# Tuning a nanobody against phosphopantetheine adenylyltransferase

The target is phosphopantetheine adenylyltransferase from Clostridia: MKIAVYSGTFDPVTNGHLSVLERGARLFDHVYVAVARQNYKSNLFNTEERLILLEDAVRCMANVTVEAFDGLLVDFAKEKGAVGILRGLRVITDFEYEMQMASFNKYLCPSIDTVYLTAAPEFSFVSSSMIRNIAELNGDVSAFVPSGVAEALREKYGYSDASSTPSL

Starting nanobody, numbered sequentially along the chain: EVQLVESGGGLVQPGGSLRLSCAASGFIFGLSRMSWVRQAPGKGLEWVATISIFGRKKDYVDSVKGRFTISRDNAKKSLYLQMNSLRAEDTAVYYCAKLSRDSNRIESRGQGTLVTVSS

In silico complex, binder last:
Amino acid sequence: MKIAVYSGTFDPVTNGHLSVLERGARLFDHVYVAVARQNYKSNLFNTEERLILLEDAVRCMANVTVEAFDGLLVDFAKEKGAVGILRGLRVITDFEYEMQMASFNKYLCPSIDTVYLTAAPEFSFVSSSMIRNIAELNGDVSAFVPSGVAEALREKYGYSDASSTPSL
Amino acid sequence: EVQLVESGGGLVQPGGSLRLSCAASGFIFGLSRMSWVRQAPGKGLEWVATISIFGRKKDYVDSVKGRFTISRDNAKKSLYLQMNSLRAEDTAVYYCAKLSRDSNRIESRGQGTLVTVSS
């Protein structure tokens, strides 16, 4: 049984993340999407919001589980019996950073390798920071994020239409 | 599968207060807009209030503005309605309602809780 862990901030999850995850879910028997529980001041969505958005986005992926974790990613991965840590490659990937982290994680847990997967070409330029910036300016990001994420972004920036009287 | 269970109704004198609660299950509560609607005896359904998914936007029917407050606790999957300065015309069965994600329609509602405002 080949288990992988796919880590990230996911603030928010994007179709670029899902593209990588879908490919990982084909290569491994199970994939844990790992969200660090610690909230940073700059995050748009808190940990619970990021988990809810991820769980909605992966509802139809039977071999994918979303979990929050504390501490080192390699300890979480070891706890799950993972053989690999998944990372996505994009056009603007910081390869120096990725090499350092992969080497450090291999040092800490030699039985776990880092595996890099590309996003589908149409999402290779998508990042959470770009999505947040466009959404803040009331740009339409619906082609690049799950529908639940698009709605959550509109509310966070005050563009939600939630105030309409419902049809009875 | 979707379940909405209202509570907190009862008999109260005019000018009194009540707090309604709704326990939700079977759906992703934190991504669902929620409403309170009510039905007075012999009348059709009337919309009371709507709250957005993070609670940042709240809307009320004019007759309850300033007296009622809708709120939600996404961690507890609960919707609330604080009703103050109650009037006889507020007498109704109050329903917790889940709105459709892609329209402004009520998708599901609970069985309701009766509020009676009488001397």
């Amino acid at each position: 049984m080949k288990i992988a862990v796919y880590s990230g901030t996911f603030d928010p999850v994007t179709n670029g993340h899902l593209s990588v995850l879908e490919r990982g879910a084909r290569l491994f028997d199970h994939v844990y999407v790992a969200v660090a529980r610690q909230n940073y001041k700059s995050n748009l969505f808190n940990t619970e919001e990021r988990l809810i958005l991820l769980e909605d986005a992966v509802r139809c992926m039977a071999n994918v589980t979303v979990e929050a974790f504390d501490g080192l990613l390699v300890d979480f991965a070891k706890e799950k019996g993972a053989v690999g840590i998944l990372r996505g490659l994009r056009v603007i990937t910081d390869f120096e950073y990725e090499m350092q982290m992969a080497s450090f994680n291999k040092y800490l847990c030699p039985s776990i390798d880092t595996v890099y997967l590309t996003a589908a070409p149409e999402f290779s330029f998508v990042s959470s920071s770009m999505i947040r910036n466009i959404a803040e300016l009331n740009g339409d990001v619906s082609a690049f994020v799950p529908s639940g994420v698009a709605e959550a972004l509109r509310e966070k920036y005050g563009y939600s239409d939630a105030s309409s009287t419902p049809s009875l | 599968e979707v379940q909405l269970v209202e509570s907190g109704g009862g008999l109260v004198q005019p000018g009194g207060s009540l707090r309604l609660s709704c326990a939700a299950s079977g759906f992703i509560f934190g991504l669902s807009r929620m409403s309170w609607v009510r039905q007075a005896p012999g009348k059709g359904l009337e919309w009371v209030a709507t709250i957005s998914i993070f609670g940042r936007k709240k809307d009320y029917v004019d007759s309850v503005k300033g007296r009622f407050t809708i709120s939600r606790d996404n961690a507890k999957k609960s919707l609330y309605l604080q009703m103050n300065s109650l009037r006889a015309e507020d007498t109704a069965v109050y329903y917790c309602a889940k709105l459709s994600r892609d329209s402004n329609r009520i998708e599901s509602r609970g069985q309701g809780t009766l509020v009676t405002v009488s001397s």

All structures and binding effects here are computed rather than measured, so they may be mistaken.

## 1. F54W and K58I

Making F54W and K58I in the binder's CDR2 is expected to hurt, so the starting design remains the current lead. Tryptophan keeps phenylalanine's contacts with target F45, E49, A152, E155 and K156, and adds a hydrogen bond to the A152 backbone. Binder position 58 has no steady target contact either way. The contacts don't explain the setback.

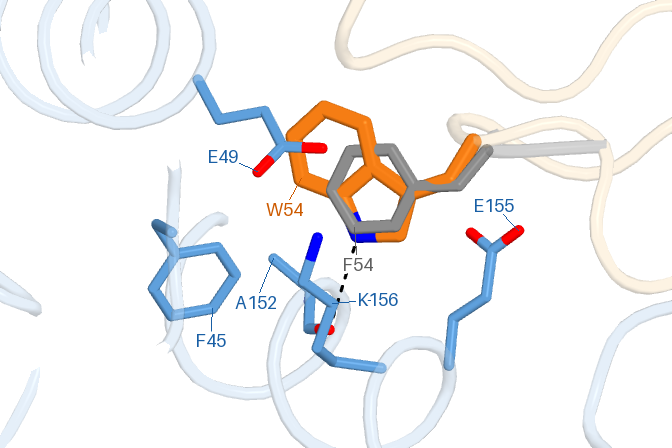
F54W beside target F45, E49, A152, E155 and K156, with the old side chain gray, the new one orange and target residues blue. Dashes in these pictures mark polar contacts in a single prediction; only those that persist from model to model count as bonds in the text.

## 2. T50F, R101Y and N104L

The predicted effect of T50F, R101Y and N104L is strongly negative. The mutant cannot be placed reliably on the target. In the current lead, binder R101 forms a salt bridge with target D56, binder N104 hydrogen-bonds to the target's T165 backbone, and binder T50 grazes target S164 and P166. Lost polar interactions or added bulk could be responsible.

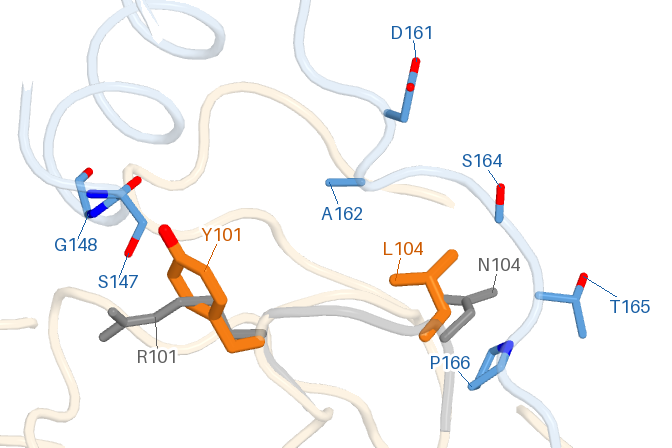
N104L and R101Y laid onto the earlier design's pose, near target S147, G148, T165 and P166.

## 3. S52T and R56K

Together, S52T and R56K are predicted to stabilize the complex, and both are carried forward. Binder T52 keeps the hydrogen bond to target E155 and reaches A162. Binder K56 retains the hydrogen bonds to target E155 and K156 and now rests against E155. The arginine's close approach to the positive charge of target K156 is gone, so reduced repulsion may contribute.

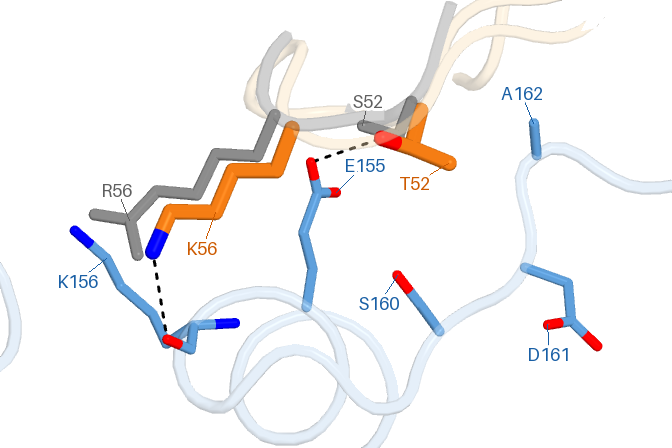
R56K and S52T with target E155, K156 and A162.

## 4. I28T and K57N

With I28T and K57N, the predicted effect is roughly neutral, and neither is kept. Threonine in CDR1 trades isoleucine's contact with target I52 for a hydrogen bond to D56. At binder position 57, asparagine bonds to the target's S160 backbone just as lysine does, suggesting that this contact needs no charge.

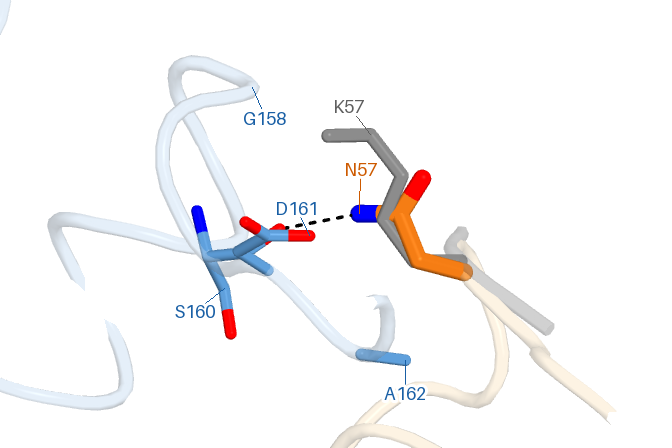
K57N near target G158, S160, D161 and A162.

## 5. R101Q and R105Y

The CDR3 replacements R101Q and R105Y are expected to hurt badly. No dependable binding geometry emerges. Neutral glutamine cannot reproduce binder R101's salt bridge with target D56, whereas binder R105 only rests against target S167. Both mutants lacking R101 fare poorly, which points toward the salt bridge, although neither changes that residue alone.

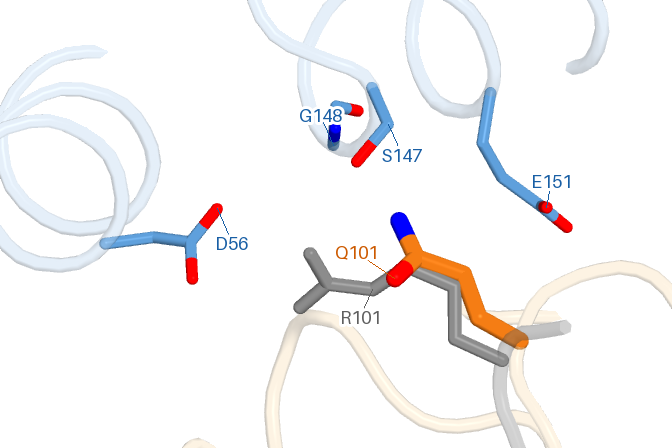
R101Q with target D56, S147, G148 and E151.

## 6. T52N and I53N

Introducing T52N and I53N is predicted to destabilize the complex severely. The mutant's placement is uncertain, leaving only the old contacts as a guide. Both binder positions hydrogen-bond to target E155 in the current lead, and the isoleucine covers target A152. Asparagine is probably a poor partner for that alanine's methyl group, and the pair may also reshape the loop.

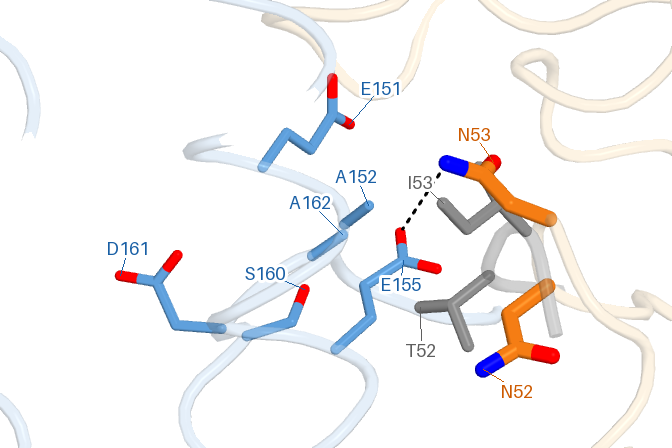
I53N and T52N near target E151, A152, E155 and A162.

## 7. K57R and I106V

K57R with I106V is expected to make little difference, so the current lead stands. Arginine preserves the hydrogen bond to the target's S160 backbone. Valine keeps both the backbone pairing with target S167 and the contact with L168. A salt bridge also appears between binder R33 and target E151, without a net predicted benefit.

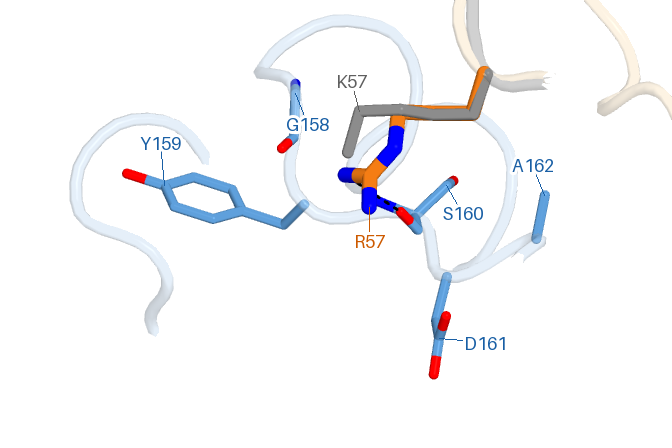
K57R alongside the target stretch from G158 to A162.

## 8. K56A and R105T

For K56A and R105T, the predicted effect is about neutral, and the mutant is set aside. Alanine loses the hydrogen bond to the target's K156 backbone, but its own backbone still bonds to target E155. Threonine maintains the contact with target S167. Neither long, positive side chain appears essential, which strengthens the suspicion that R101Q causes the trouble in mutant 5.

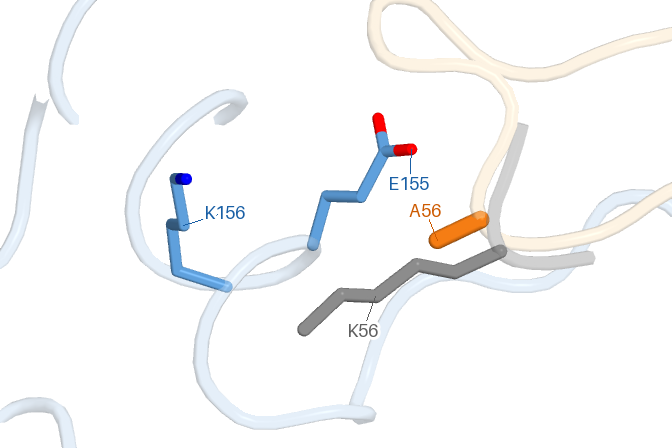
K56A next to target E155 and K156.

## 9. I28T, I53L and D102E

Combining I28T, I53L and D102E is expected to help, and this mutant becomes the current lead. Binder T28 again hydrogen-bonds to target D56. Binder L53 lies against target E151 as well as A152, while binder E102 has no steady partner. Since I28T also occurs in a neutral mutant, leucine's broader coverage of the helix is a tempting explanation, though not an isolated one.

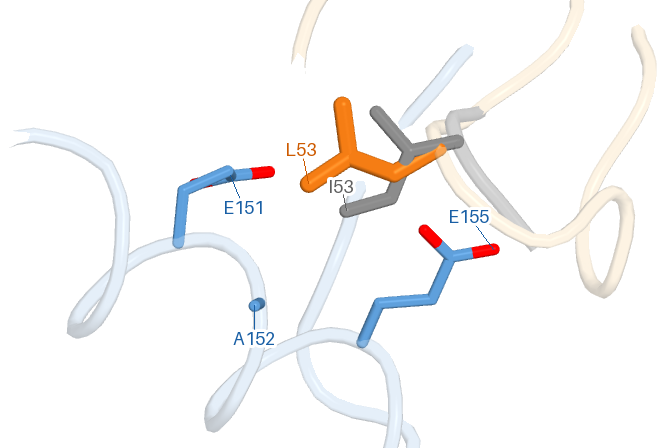
I53L against target E151, A152 and E155.

## 10. T28H and L53N

T28H and L53N have a large negative predicted effect. Histidine still touches target D56 but lacks threonine's hydrogen bond. Asparagine only brushes target E151 and E155, giving up both the A152 contact and the backbone hydrogen bond to E155. CDR1 and CDR2 thus seem to loosen their hold on two target helices at once.

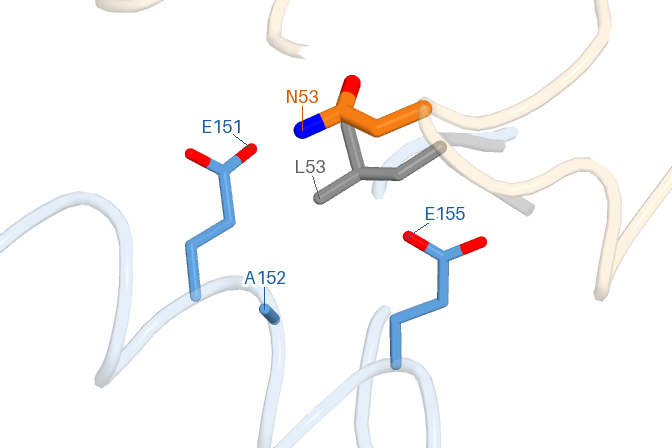
L53N beside target E151, A152 and E155.

## 11. G30A and S100A

The mutant carrying G30A and S100A is predicted to stabilize the complex and takes over as the current lead. Binder A30 places a methyl group against target I52, a hydrophobic side chain that glycine hardly reaches. Binder A100 makes no steady target contact, so any contribution is probably indirect. Elsewhere, binder R33 gains a hydrogen bond to the target's D161 backbone, and binder E102 engages target E151.

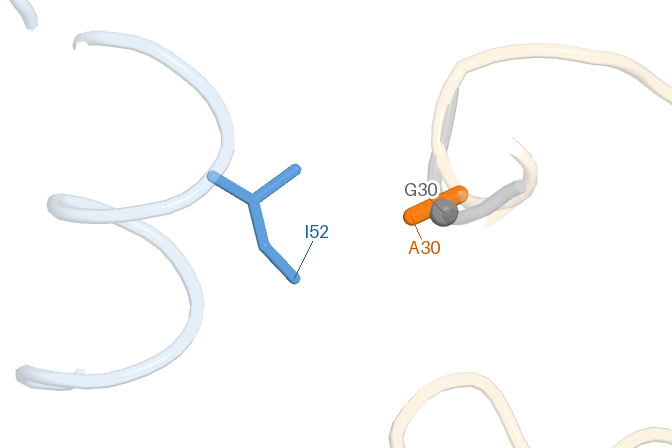
G30A next to target I52.

## 12. R33T and L53N

Pairing R33T with L53N is expected to hurt. Threonine reduces the salt bridge with target E151 to a hydrogen bond and loses the link to D161. Asparagine keeps the backbone bond to target E155 but no longer covers E151 and A152. Every mutant with asparagine at binder position 53 falls behind, suggesting a need for hydrocarbon there, though each carries another replacement.

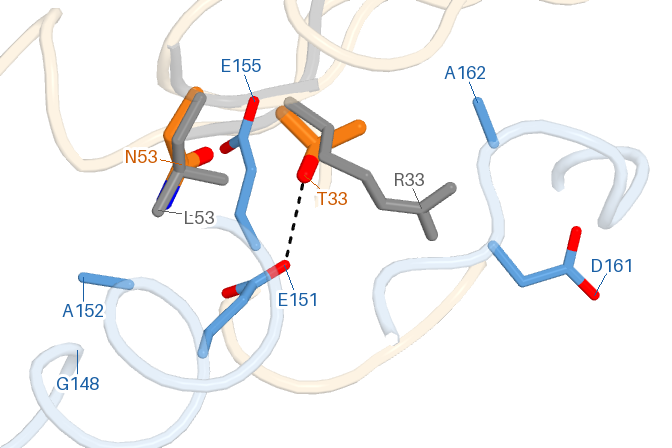
L53N and R33T with target E151, A152, E155 and D161.

## 13. K57N and I106V

K57N plus I106V is predicted to leave stability about unchanged, and the current lead stays. Asparagine hydrogen-bonds to the target's S160 backbone, which lysine now only skims. The shorter valine retains target S167 and L168 but loses P166. These differences may cancel, or may simply matter little.

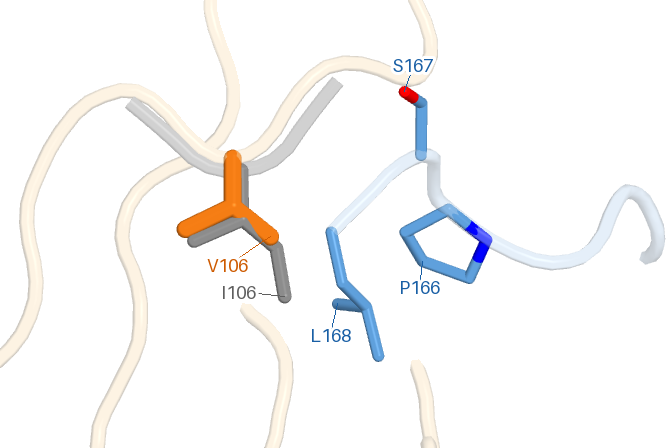
I106V near target P166, S167 and L168.

## 14. T52S, K58T and I106V

A strongly negative effect is predicted for T52S, K58T and I106V. Serine keeps the hydrogen bond to target E155 but sheds threonine's packing against E155, S160 and A162. Valine keeps only its backbone pairing with target S167, and binder position 58 remains peripheral. In addition, binder F54 loses target F45 and E49, and binder K56 loses its backbone bond to target E155. That wider disturbance of CDR2 may explain the size of the drop.

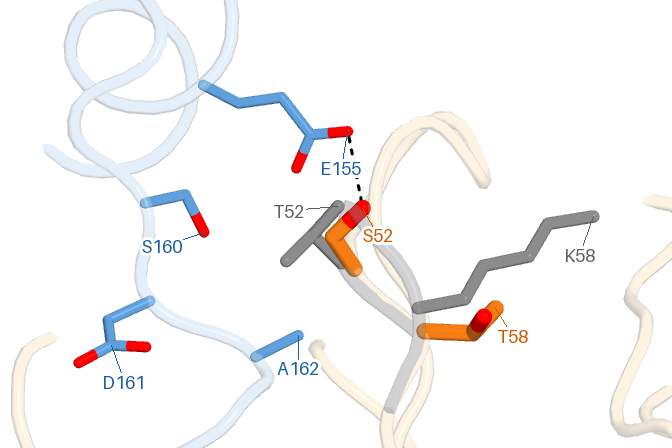
T52S and K58T with target E155, S160, D161 and A162.

## 15. S32H, T52S and K57N

The predicted effect of S32H, T52S and K57N is positive, and all three enter the current lead. Their own contacts don't explain why: histidine has no steady partner, serine keeps only the hydrogen bond to target E155, and asparagine makes glancing contacts. The benefit may come through CDR3, where binder R101 now meets target S147 and binder E102 bonds to the target's G148 backbone, although other hydrogen bonds disappear. T52S is evidently tolerable in this company.

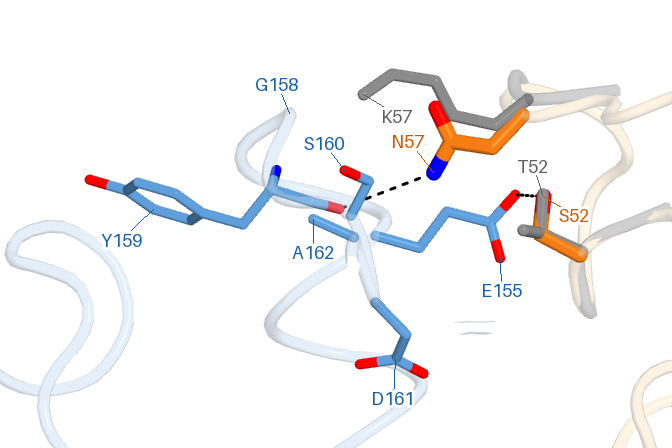
T52S and K57N near target E155, Y159, S160 and A162.

## 16. T28Y, F54W and K56N

Together, T28Y, F54W and K56N are predicted to destabilize the complex greatly. No trustworthy bound arrangement is found. Tyrosine replaces a compact hydrogen-bond partner of target D56, and tryptophan enlarges the ring lodged between target F45, E49 and the E155 helix. Crowding is plausible, especially as both mutants containing F54W do poorly.

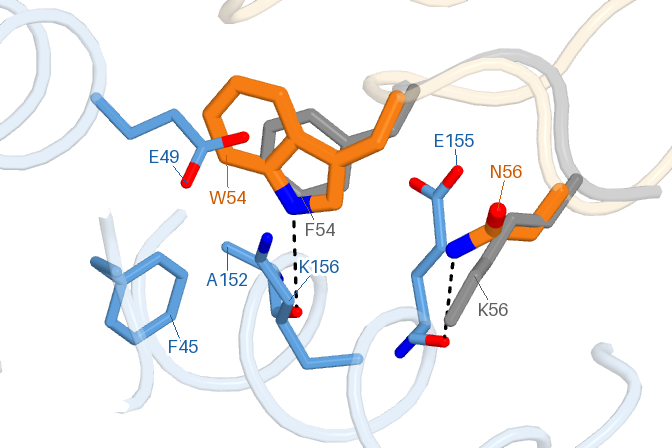
F54W and K56N with target F45, E49, A152, E155 and K156.

## 17. S52K and G55S

S52K and G55S are expected to hurt substantially. Binder positions 52, 54 and 55 all lose their hydrogen bonds to target E155. Lysine might look like a good match for glutamate, but it touches E155 without forming a salt bridge. It is probably too long to stand in for serine, and glycine may permit a turn that serine resists.

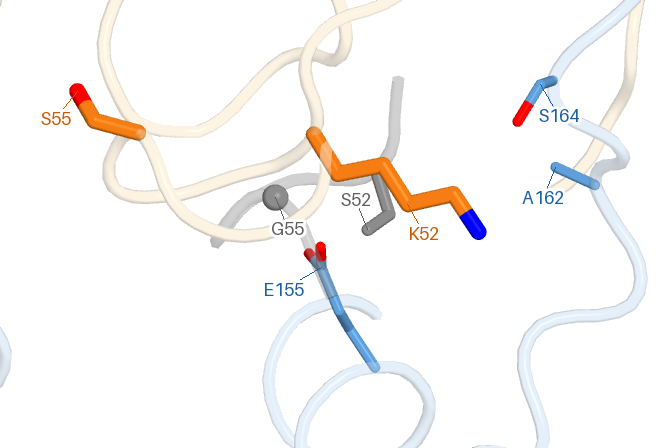
S52K and G55S near target E155, A162 and S164.

## 18. L31R and L53Y

For L31R with L53Y, the predicted effect is sharply negative. Where this mutant would sit is unclear. In the current lead, binder L31 nestles against target L53, D56 and G148, while binder L53 covers target E151 and A152. A charge in the first, partly hydrophobic site or a bulky ring in the second could spoil the fit.

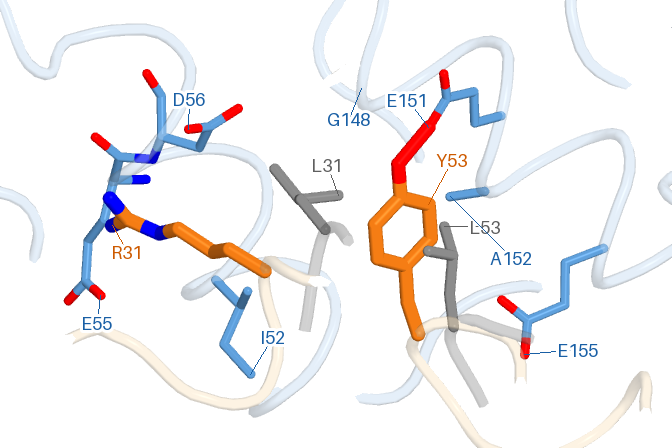
L31R and L53Y with target I52, D56, G148, E151 and A152.

## What this target wants from a binder

Mutant 15 is the best design overall, with predicted binding far better than the start. It carries I28T, G30A, S32H, I53L, R56K, K57N, S100A and D102E, with position 52 back at serine.

Final sequence: EVQLVESGGGLVQPGGSLRLSCAASGFTFALHRMSWVRQAPGKGLEWVATISLFGKNKDYVDSVKGRFTISRDNAKKSLYLQMNSLRAEDTAVYYCAKLARESNRIESRGQGTLVTVSS

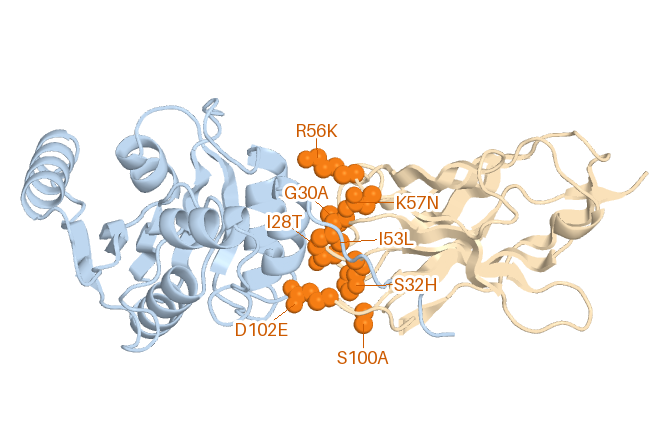
The final complex, with the target pale blue, the binder pale orange and side chains that differ from the start as orange spheres.

The predictions favor a CDR2 that cradles target E155, using a small hydroxyl side chain at binder position 52 and the backbone of positions 53 to 56, including G55. Leucine suits binder position 53, over target E151 and A152, and phenylalanine suits position 54, reaching target F45 and E49.

In CDR1, they favor binder T28 hydrogen-bonding to target D56, with nonpolar A30 and L31 against target I52 and L53, respectively. Two binder arginines supply salt bridges: R33 to target E151 and D161, and R101 to target D56. Binder W47, L99, N104 and I106 line the target's terminal loop around P166, while binder positions 56, 57 and 105 appear fairly tolerant of side-chain changes.

The predictions argue against removing either salt-bridging arginine, putting asparagine at 53, adding long charged side chains at 31 or 52, or introducing bulkier rings at 28, 53 or 54. Because every mutant combines replacements, these preferences for individual positions remain inferences.